# Engineering a nanobody against a DUF3291 domain-containing protein

The target, a DUF3291 domain-containing protein from an unclassified Erythrobacter, has the sequence: MVYTVLTALKLRSPGHAPRFWWHTLRSLSQARKVPGNLSVAVNRLGDHYCTITTWENAGAMRAFAYRGAHKRAIRAFPRIATGYIHSYEGEPVSWDALMEIVTAKGRAYD

The starting nanobody has the sequence: QVQLVESGGGLVQVGGSLRLSCVVSGSISGKYYMGWYRQAPGKRREMVADITPSGKTSYAGSVKGRFTISRDNAKKTSYLQMNNVKPEDTGVYYCRLLDGRDYWGQGTQVTVSS

Predicted starting complex, target first:
């Protein structure tokens, strides 16, 4: 059973774009290199920058989430972006379903 | 206990039509996503179509215009209408339901013959 993380983030203002992308690009690079990462997919849905990542298990995802570039991103993102994060045990969903699922089931950043 | 039971599979001629059904039994909490997936021998399971609680649908490119997913919430049932089937549509078709937990059916075989 794979572990899936869906994210949808929107910049609080255009001025945050450089800092957002610095953290995002480094975090994506880290995720692709971590043992237990199965996939990293990204897409823009309206004004949200979205990701679908899959992992062998929740432990692999947590090892990624709280280390290195992504740990720094976690600290920075609340001030520069809003959005939703949802994780679960199971396969990913389509991009068209992502926003509906994260707003209904996910944890909000406001 | 939640169970998903697929039906309607079988042998179908190229260009023909087939309708798959997935009946959900048991208690489902809240709103739920449903989908149809398929697996051909030697290949990974792939998404065919899905439908959100609000009725928004999406399709794999290989089936767009030929397949239609729908749902009947009162009957807790999802349907996959397969039209103009091709040999590459052959495989085991699985119903999926996600309500925070990921449920899968046992699968139903679809075989497209010339």
């Amino acid at each position: 059973m794979v572990y899936t993380v869906l994210t949808a983030l929107k910049l609080r203002s255009p001025g945050h774009a450089p800092r957002f992308w610095w953290h995002t690009l480094r975090s994506l690079s880290q995720a692709r290199k971590v043992p237990g990462n199965l996939s990293v997919a990204v897409n823009r849905l309206g004004d949200h920058y979205c990701t679908i990542t899959t992992w062998e298990n929740a432990g692999a995802m947590r090892a990624f989430a709280y280390r290195g570039a992504h740990k720094r991103a976690i600290r920075a993102f609340p001030r520069i972006a809003t959005g939703y994060i949802h994780s679960y045990e199971g396969e990913p969903v389509s991009w068209d379903a992502l926003m509906e699922i994260v707003t209904a089931k996910g944890r909000a950043y406001d | 206990q939640v169970q998903l039971v697929e039906s309607g599979g079988g042998l179908v001629q190229v260009g023909g039509s087939l309708r798959l059904s997935c009946v959900v039994s048991g208690s489902i909490s809240g709103k739920y996503y449903m989908g149809w997936y398929r697996q051909a021998p030697g290949k990974r399971r792939e998404m065919v179509a899905d439908i959100t609680p609000s009725g928004k649908t999406s399709y794999a490119g290989s089936v767009k215009g030929r397949f239609t997913i729908s749902r009947d919430n009162a009957k807790k049932t999802s349907y996959l209408q397969m039209n103009n089937v091709k040999p590459e549509d052959t495989g085991v078709y699985y119903c999926r339901l996600l309500d925070g937990r990921d449920y899968w059916g046992q699968g139903t075989q679809v075989t497209v013959s010339s």

The site on the target comprises a helical face (D96, A97, E100, I101, K105), strand residues Y88 and E89, and loop residues including G90 through S94. Numbering is sequential along each chain, without an antibody scheme, and residues belong to the binder unless marked as the target's. All structures and outcomes are computed, with no experimental confirmation.

Each mutant is made from and compared with the reference, the best design so far, which is initially the starting nanobody.

## 1. Y33G

With Y33G in place, the binder is predicted to bind the target far more loosely. In the reference, this CDR1 ring lies against target V93, A97 and I101. The mutant has no reliable docked arrangement, plausibly because glycine leaves that hydrophobic patch uncovered.

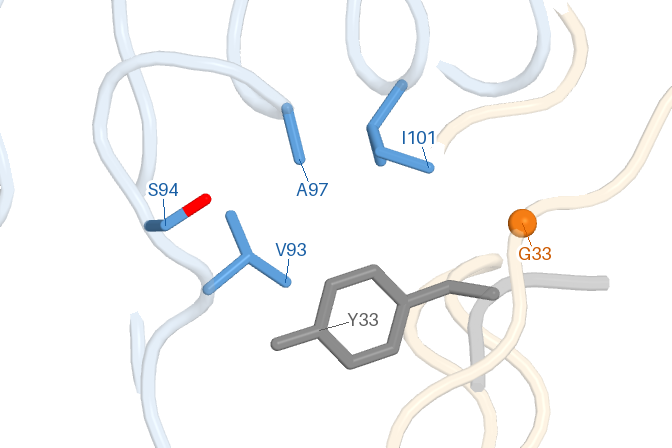
Y33G beside target V93, A97 and I101, with the old side chain gray, the new one orange and target residues blue. Here and below, any dashes link polar atoms that lie close in one sampled model; the discussion ignores those that don't recur across predictions.

## 2. T52W

The predicted consequence of T52W is greatly weakened binding. T52, in CDR2, fits against target A97 and E100 and hydrogen-bonds to the latter. Tryptophan lacks the hydroxyl and is probably too large for the space; no convincing complex emerges.

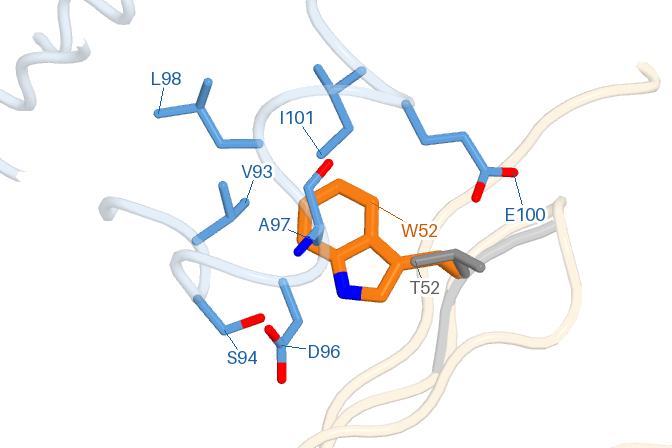
T52W overlaid on the reference pose, near target A97 and E100.

## 3. K56G, T57N and L98K

This mutant is expected to be much less able to bind the target. In CDR2, K56 rests on target D96 and hydrogen-bonds to its backbone, while T57 only grazes it. L98, in CDR3, contacts target Y88. Removing the lysine side chain or replacing a hydrophobic contact with a charge could each be costly, but the mutant's placement is uncertain and the effects cannot be separated.

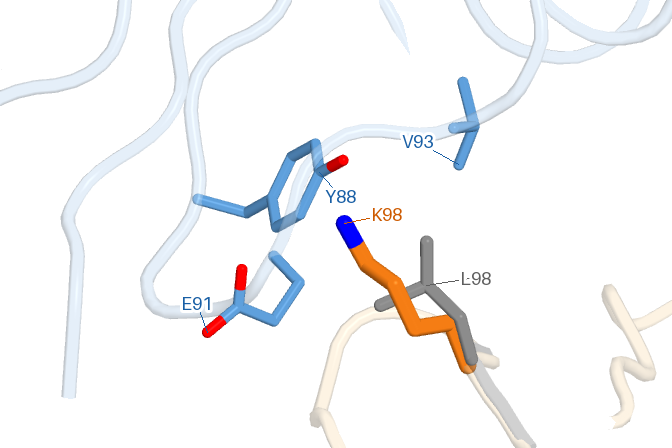
L98K overlaid on the reference pose, near target Y88, E91 and V93.

## 4. S58E

Modelling indicates that S58E severely weakens the interface. S58, in CDR2, hydrogen-bonds to target S94 and sits against target D96. Glutamate would bring extra bulk and a like charge beside that aspartate, which may explain why the mutant finds no dependable pose.

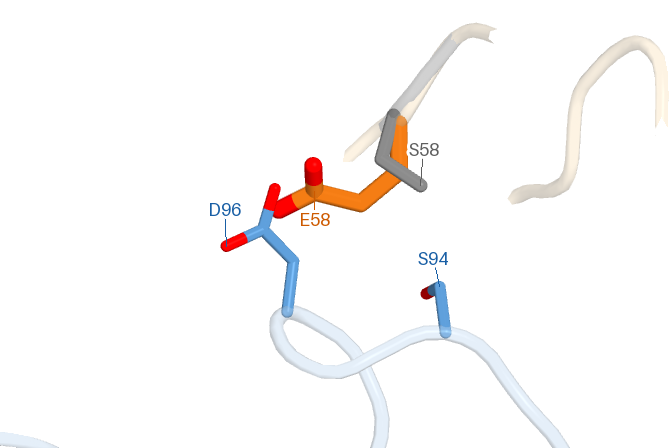
S58E overlaid on the reference pose, near target S94 and D96.

## 5. Y33R, S54D and D102S

Once these mutations are made, the binder is predicted to hold the target far more loosely, and its position becomes uncertain. R33 would put a charge on the hydrophobic patch. In CDR2, D54 would face target E100, an acid to which S54 hydrogen-bonds. In CDR3, D102 had contacted target G90 and hydrogen-bonded to the backbone of target E91. Any of these changes could contribute.

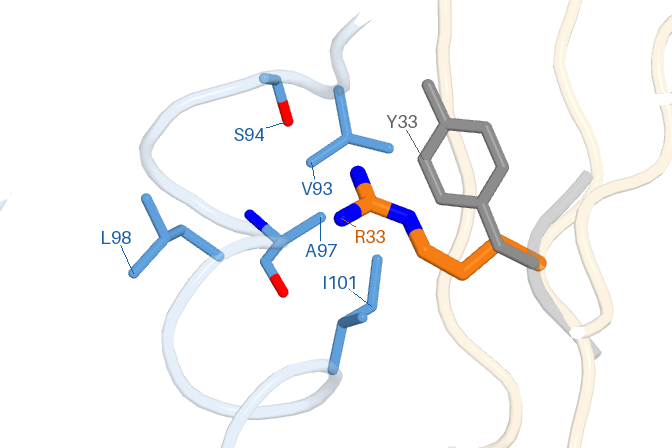
Y33R overlaid on the reference pose, near target V93, A97 and I101.

## 6. S58G

The computed consequence of S58G is weakened binding. Glycine loses the hydrogen bond to target S94 and only brushes that residue and target D96. Y37 gains a hydrogen bond to the backbone of target P92, and M47 and D50 settle against target S94, but L98 and D102 lose their contacts. The serine may therefore help position the wider interface.

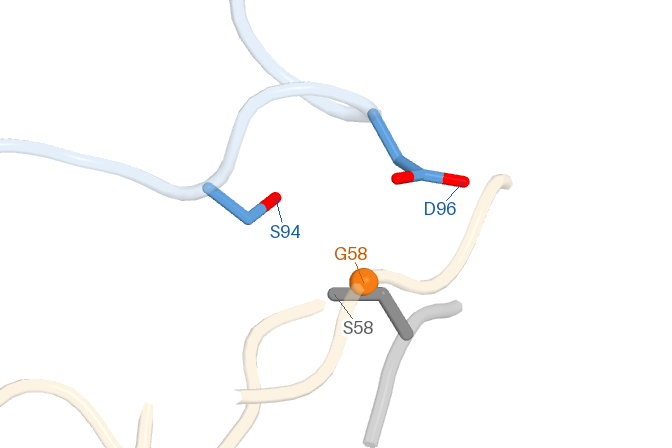
S58G beside target S94 and D96.

## 7. S54W

The S54W mutant is expected to be far less able to bind. S54 hydrogen-bonds to target E100 through both backbone and hydroxyl. An indole ring probably cannot reproduce this compact arrangement, and the mutant does not dock convincingly.

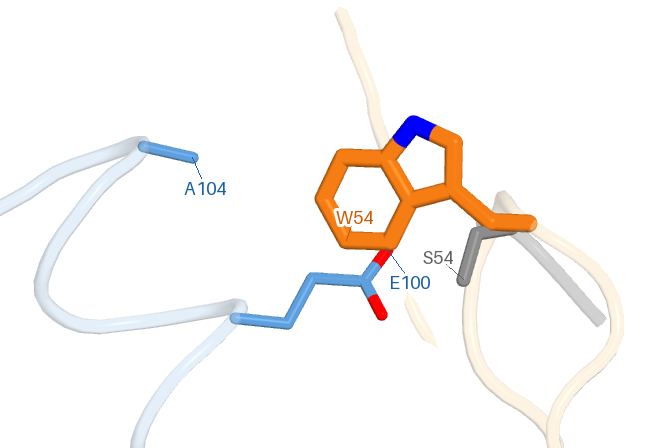
S54W overlaid on the reference pose, near target E100 and A104.

## 8. R101I

The model suggests that R101I strengthens the interface. Neither side chain at this CDR3 position makes steady contact with the target, so the effect appears indirect. D99 exchanges its backbone hydrogen bond to target K105 for a salt bridge, while S58 loses its hydrogen bond to target S94. Removing a nearby positive charge may free D99 to pair with the lysine. This mutant becomes the reference.

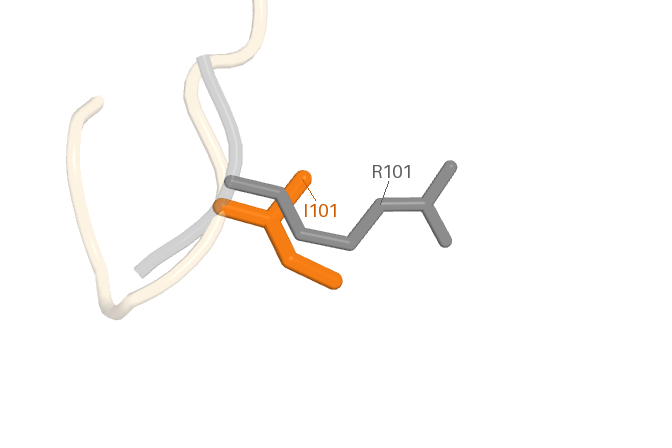
R101I, with no target residue close enough to be drawn.

## 9. Y33F, D50E and K56R

With these mutations, the binder is predicted to bind far more loosely. Each is conservative, yet together they leave no trustworthy pose. F33 drops the hydroxyl from the ring covering the hydrophobic patch, E50 lengthens a CDR2 side chain that hydrogen-bonds to target S94, and R56 enlarges the group resting on target D96. This mutant alone cannot show which matters.

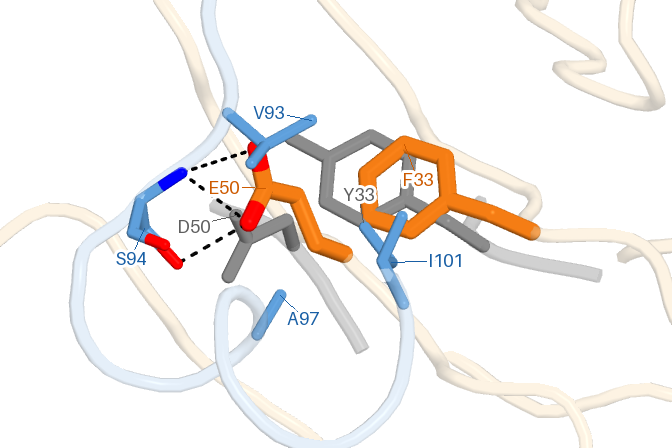
Y33F and D50E beside target V93, S94, A97 and I101.

## 10. R96Y

The predicted consequence of R96Y is strengthened binding. R96, in CDR3, lies against target E91 and hydrogen-bonds to the backbone of target E91 and P92. Tyrosine keeps only the E91 interactions. Framework Y37 now also contacts that glutamate, and K56 regains its hydrogen bond to the backbone of target D96, although D102 loses its bond to target E91. Closer aromatic packing may outweigh the lost bonds. R96Y joins R101I in the reference.

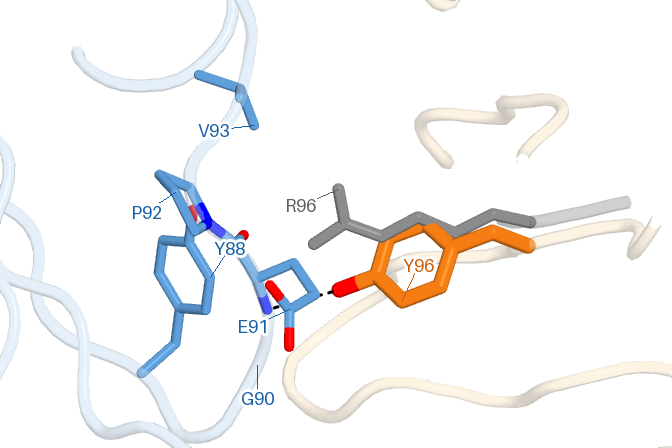
R96Y beside target G90, E91 and P92.

## 11. D102N

The D102N mutant is expected to be much less able to bind, and it has no well-defined placement. In the reference, D102 simply rests against target G90. Asparagine is nearly the same size, so this contact does not explain the result; the charge may help shape CDR3.

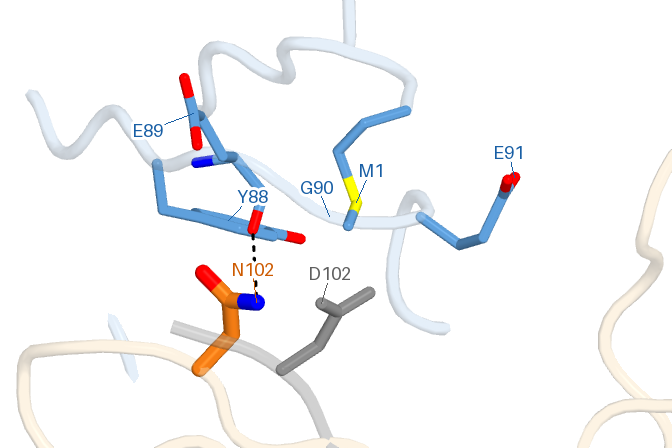
D102N beside target E89, G90 and E91.

## 12. I28T, P53Y and G100D

Modelling indicates that this combination strengthens the interface. Position 28, in CDR1, has no steady target contact before or after. In CDR2, P53 only skims the helix, whereas Y53 hydrogen-bonds to target E100 through its backbone, which has the amide hydrogen that proline lacks. In CDR3, G100 had hardly reached target Y88, whereas D100 forms a salt bridge with target K105. Hydrogen bonds from K31 to target K105 and from K56 to target D96 disappear. No mutation can be credited individually, and all three enter the reference.

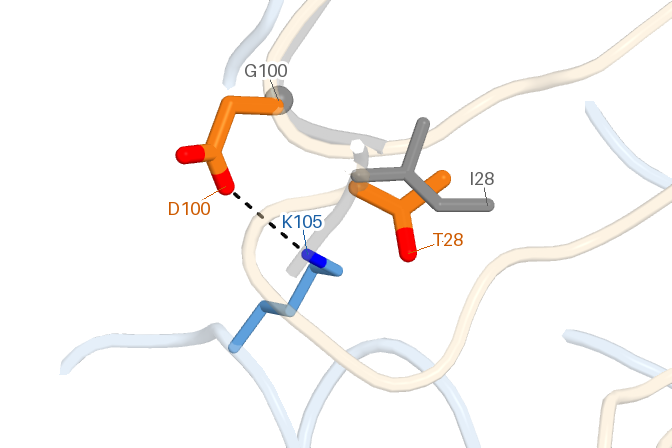
G100D and I28T, with target K105 drawn.

## 13. K56R

With K56R in place, the binder is predicted to bind about as before. Lysine rests against target D96, while arginine hydrogen-bonds to its backbone. Either long, basic side chain seems acceptable, which points toward Y33F or D50E in mutant 9, although the background differs. The reference keeps K56.

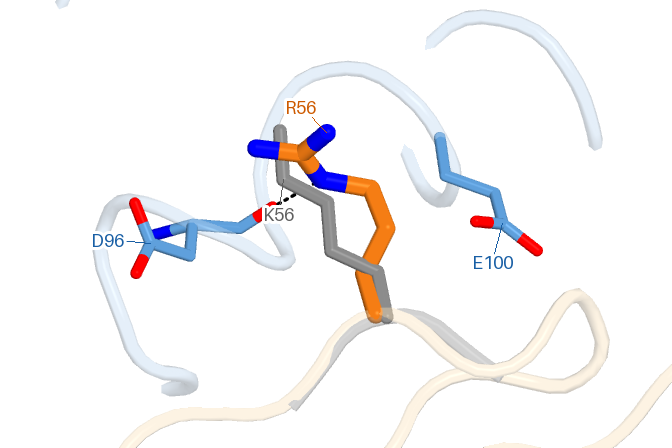
K56R beside target D96 and E100.

## 14. D99Y

The computed consequence of D99Y is weakened binding. Tyrosine reaches target K105 only through a backbone hydrogen bond, and the salt bridges from both D99 and D100 vanish. New backbone hydrogen bonds, from K31 to target K105 and from D102 to target E89, apparently fail to replace the charge pairing.

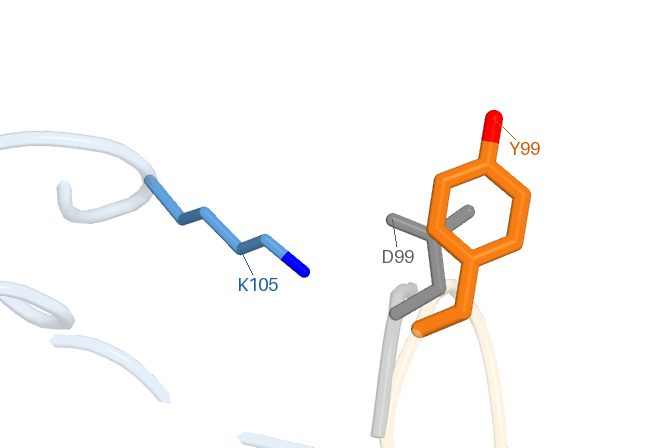
D99Y beside target K105.

## 15. Y33W, S54K and D100Q

This mutant is expected to be far less able to bind. W33 enlarges the ring on the hydrophobic patch, K54 removes the hydroxyl that bonds to target E100, and Q100 gives up the charge paired with target K105. Although lysine could complement the glutamate, no credible complex forms, and the cause cannot be assigned to one mutation.

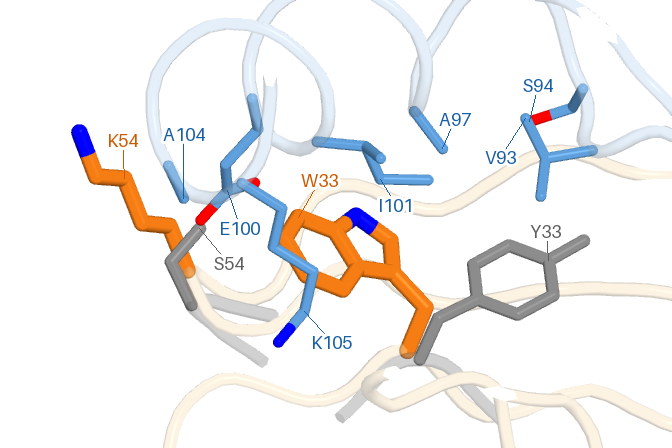
Y33W and S54K beside target V93, A97, E100 and I101.

## 16. T52A

The model suggests that T52A greatly weakens the interface. Alanine still touches target A97 but loses both packing and hydrogen bonding with target E100, and a new salt bridge between K56 and target D96 does not compensate. Together with T52W, this suggests that the position needs a small side chain with a hydroxyl.

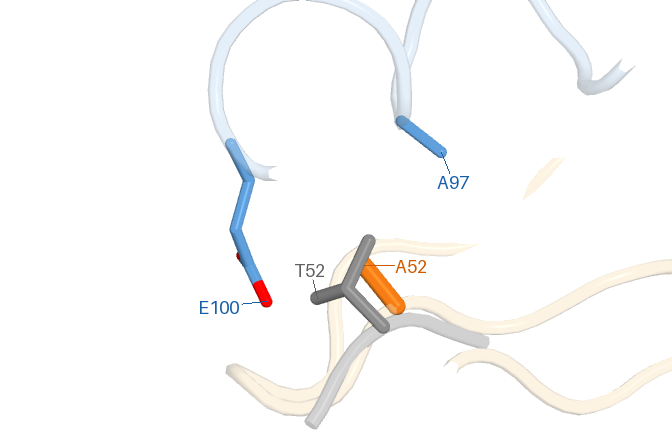
T52A beside target A97 and E100.

## What the target wants from a binder

The best design is mutant 12, which carries I28T, P53Y, R96Y, G100D and R101I. It has a confidently modelled interface and is predicted to bind far better than the starting nanobody.

Its sequence is: QVQLVESGGGLVQVGGSLRLSCVVSGSTSGKYYMGWYRQAPGKRREMVADITYSGKTSYAGSVKGRFTISRDNAKKTSYLQMNNVKPEDTGVYYCYLLDDIDYWGQGTQVTVSS

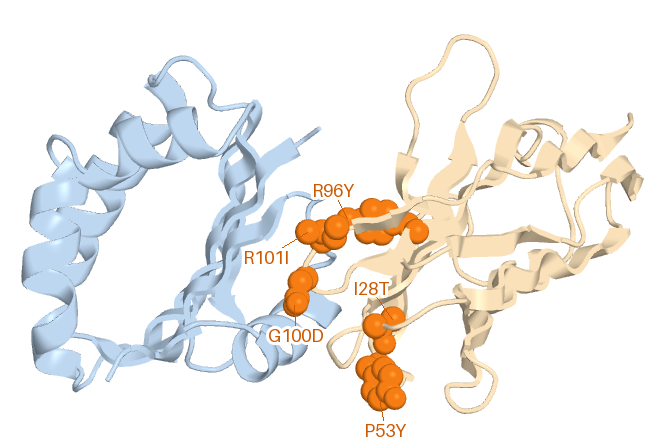
The final complex, with the target pale blue, the binder pale orange and side chains that differ from the start as orange spheres.

The predictions favor tyrosine at position 33, over target V93, A97 and I101, though only its replacement by glycine is tested alone. In CDR2 they favor small hydroxyl side chains: T52 and S54 at target E100, and S58 beside target D96. Position 56 accepts lysine or arginine, and D50 anchors target S94.

In CDR3 the predictions favor tyrosine at position 96, which joins framework Y37 and W104 around target E91, and acidic residues at 99 and 100 facing target K105. Isoleucine is preferred to arginine at 101, and aspartate to asparagine at 102, while L98 maintains contact with target Y88.

The changes to avoid, by these predictions, are bulky rings at 52 or 54, glutamate at 58, trimming the side chains at 33, 52 or 58, and removing the negative charge at 99 or 102.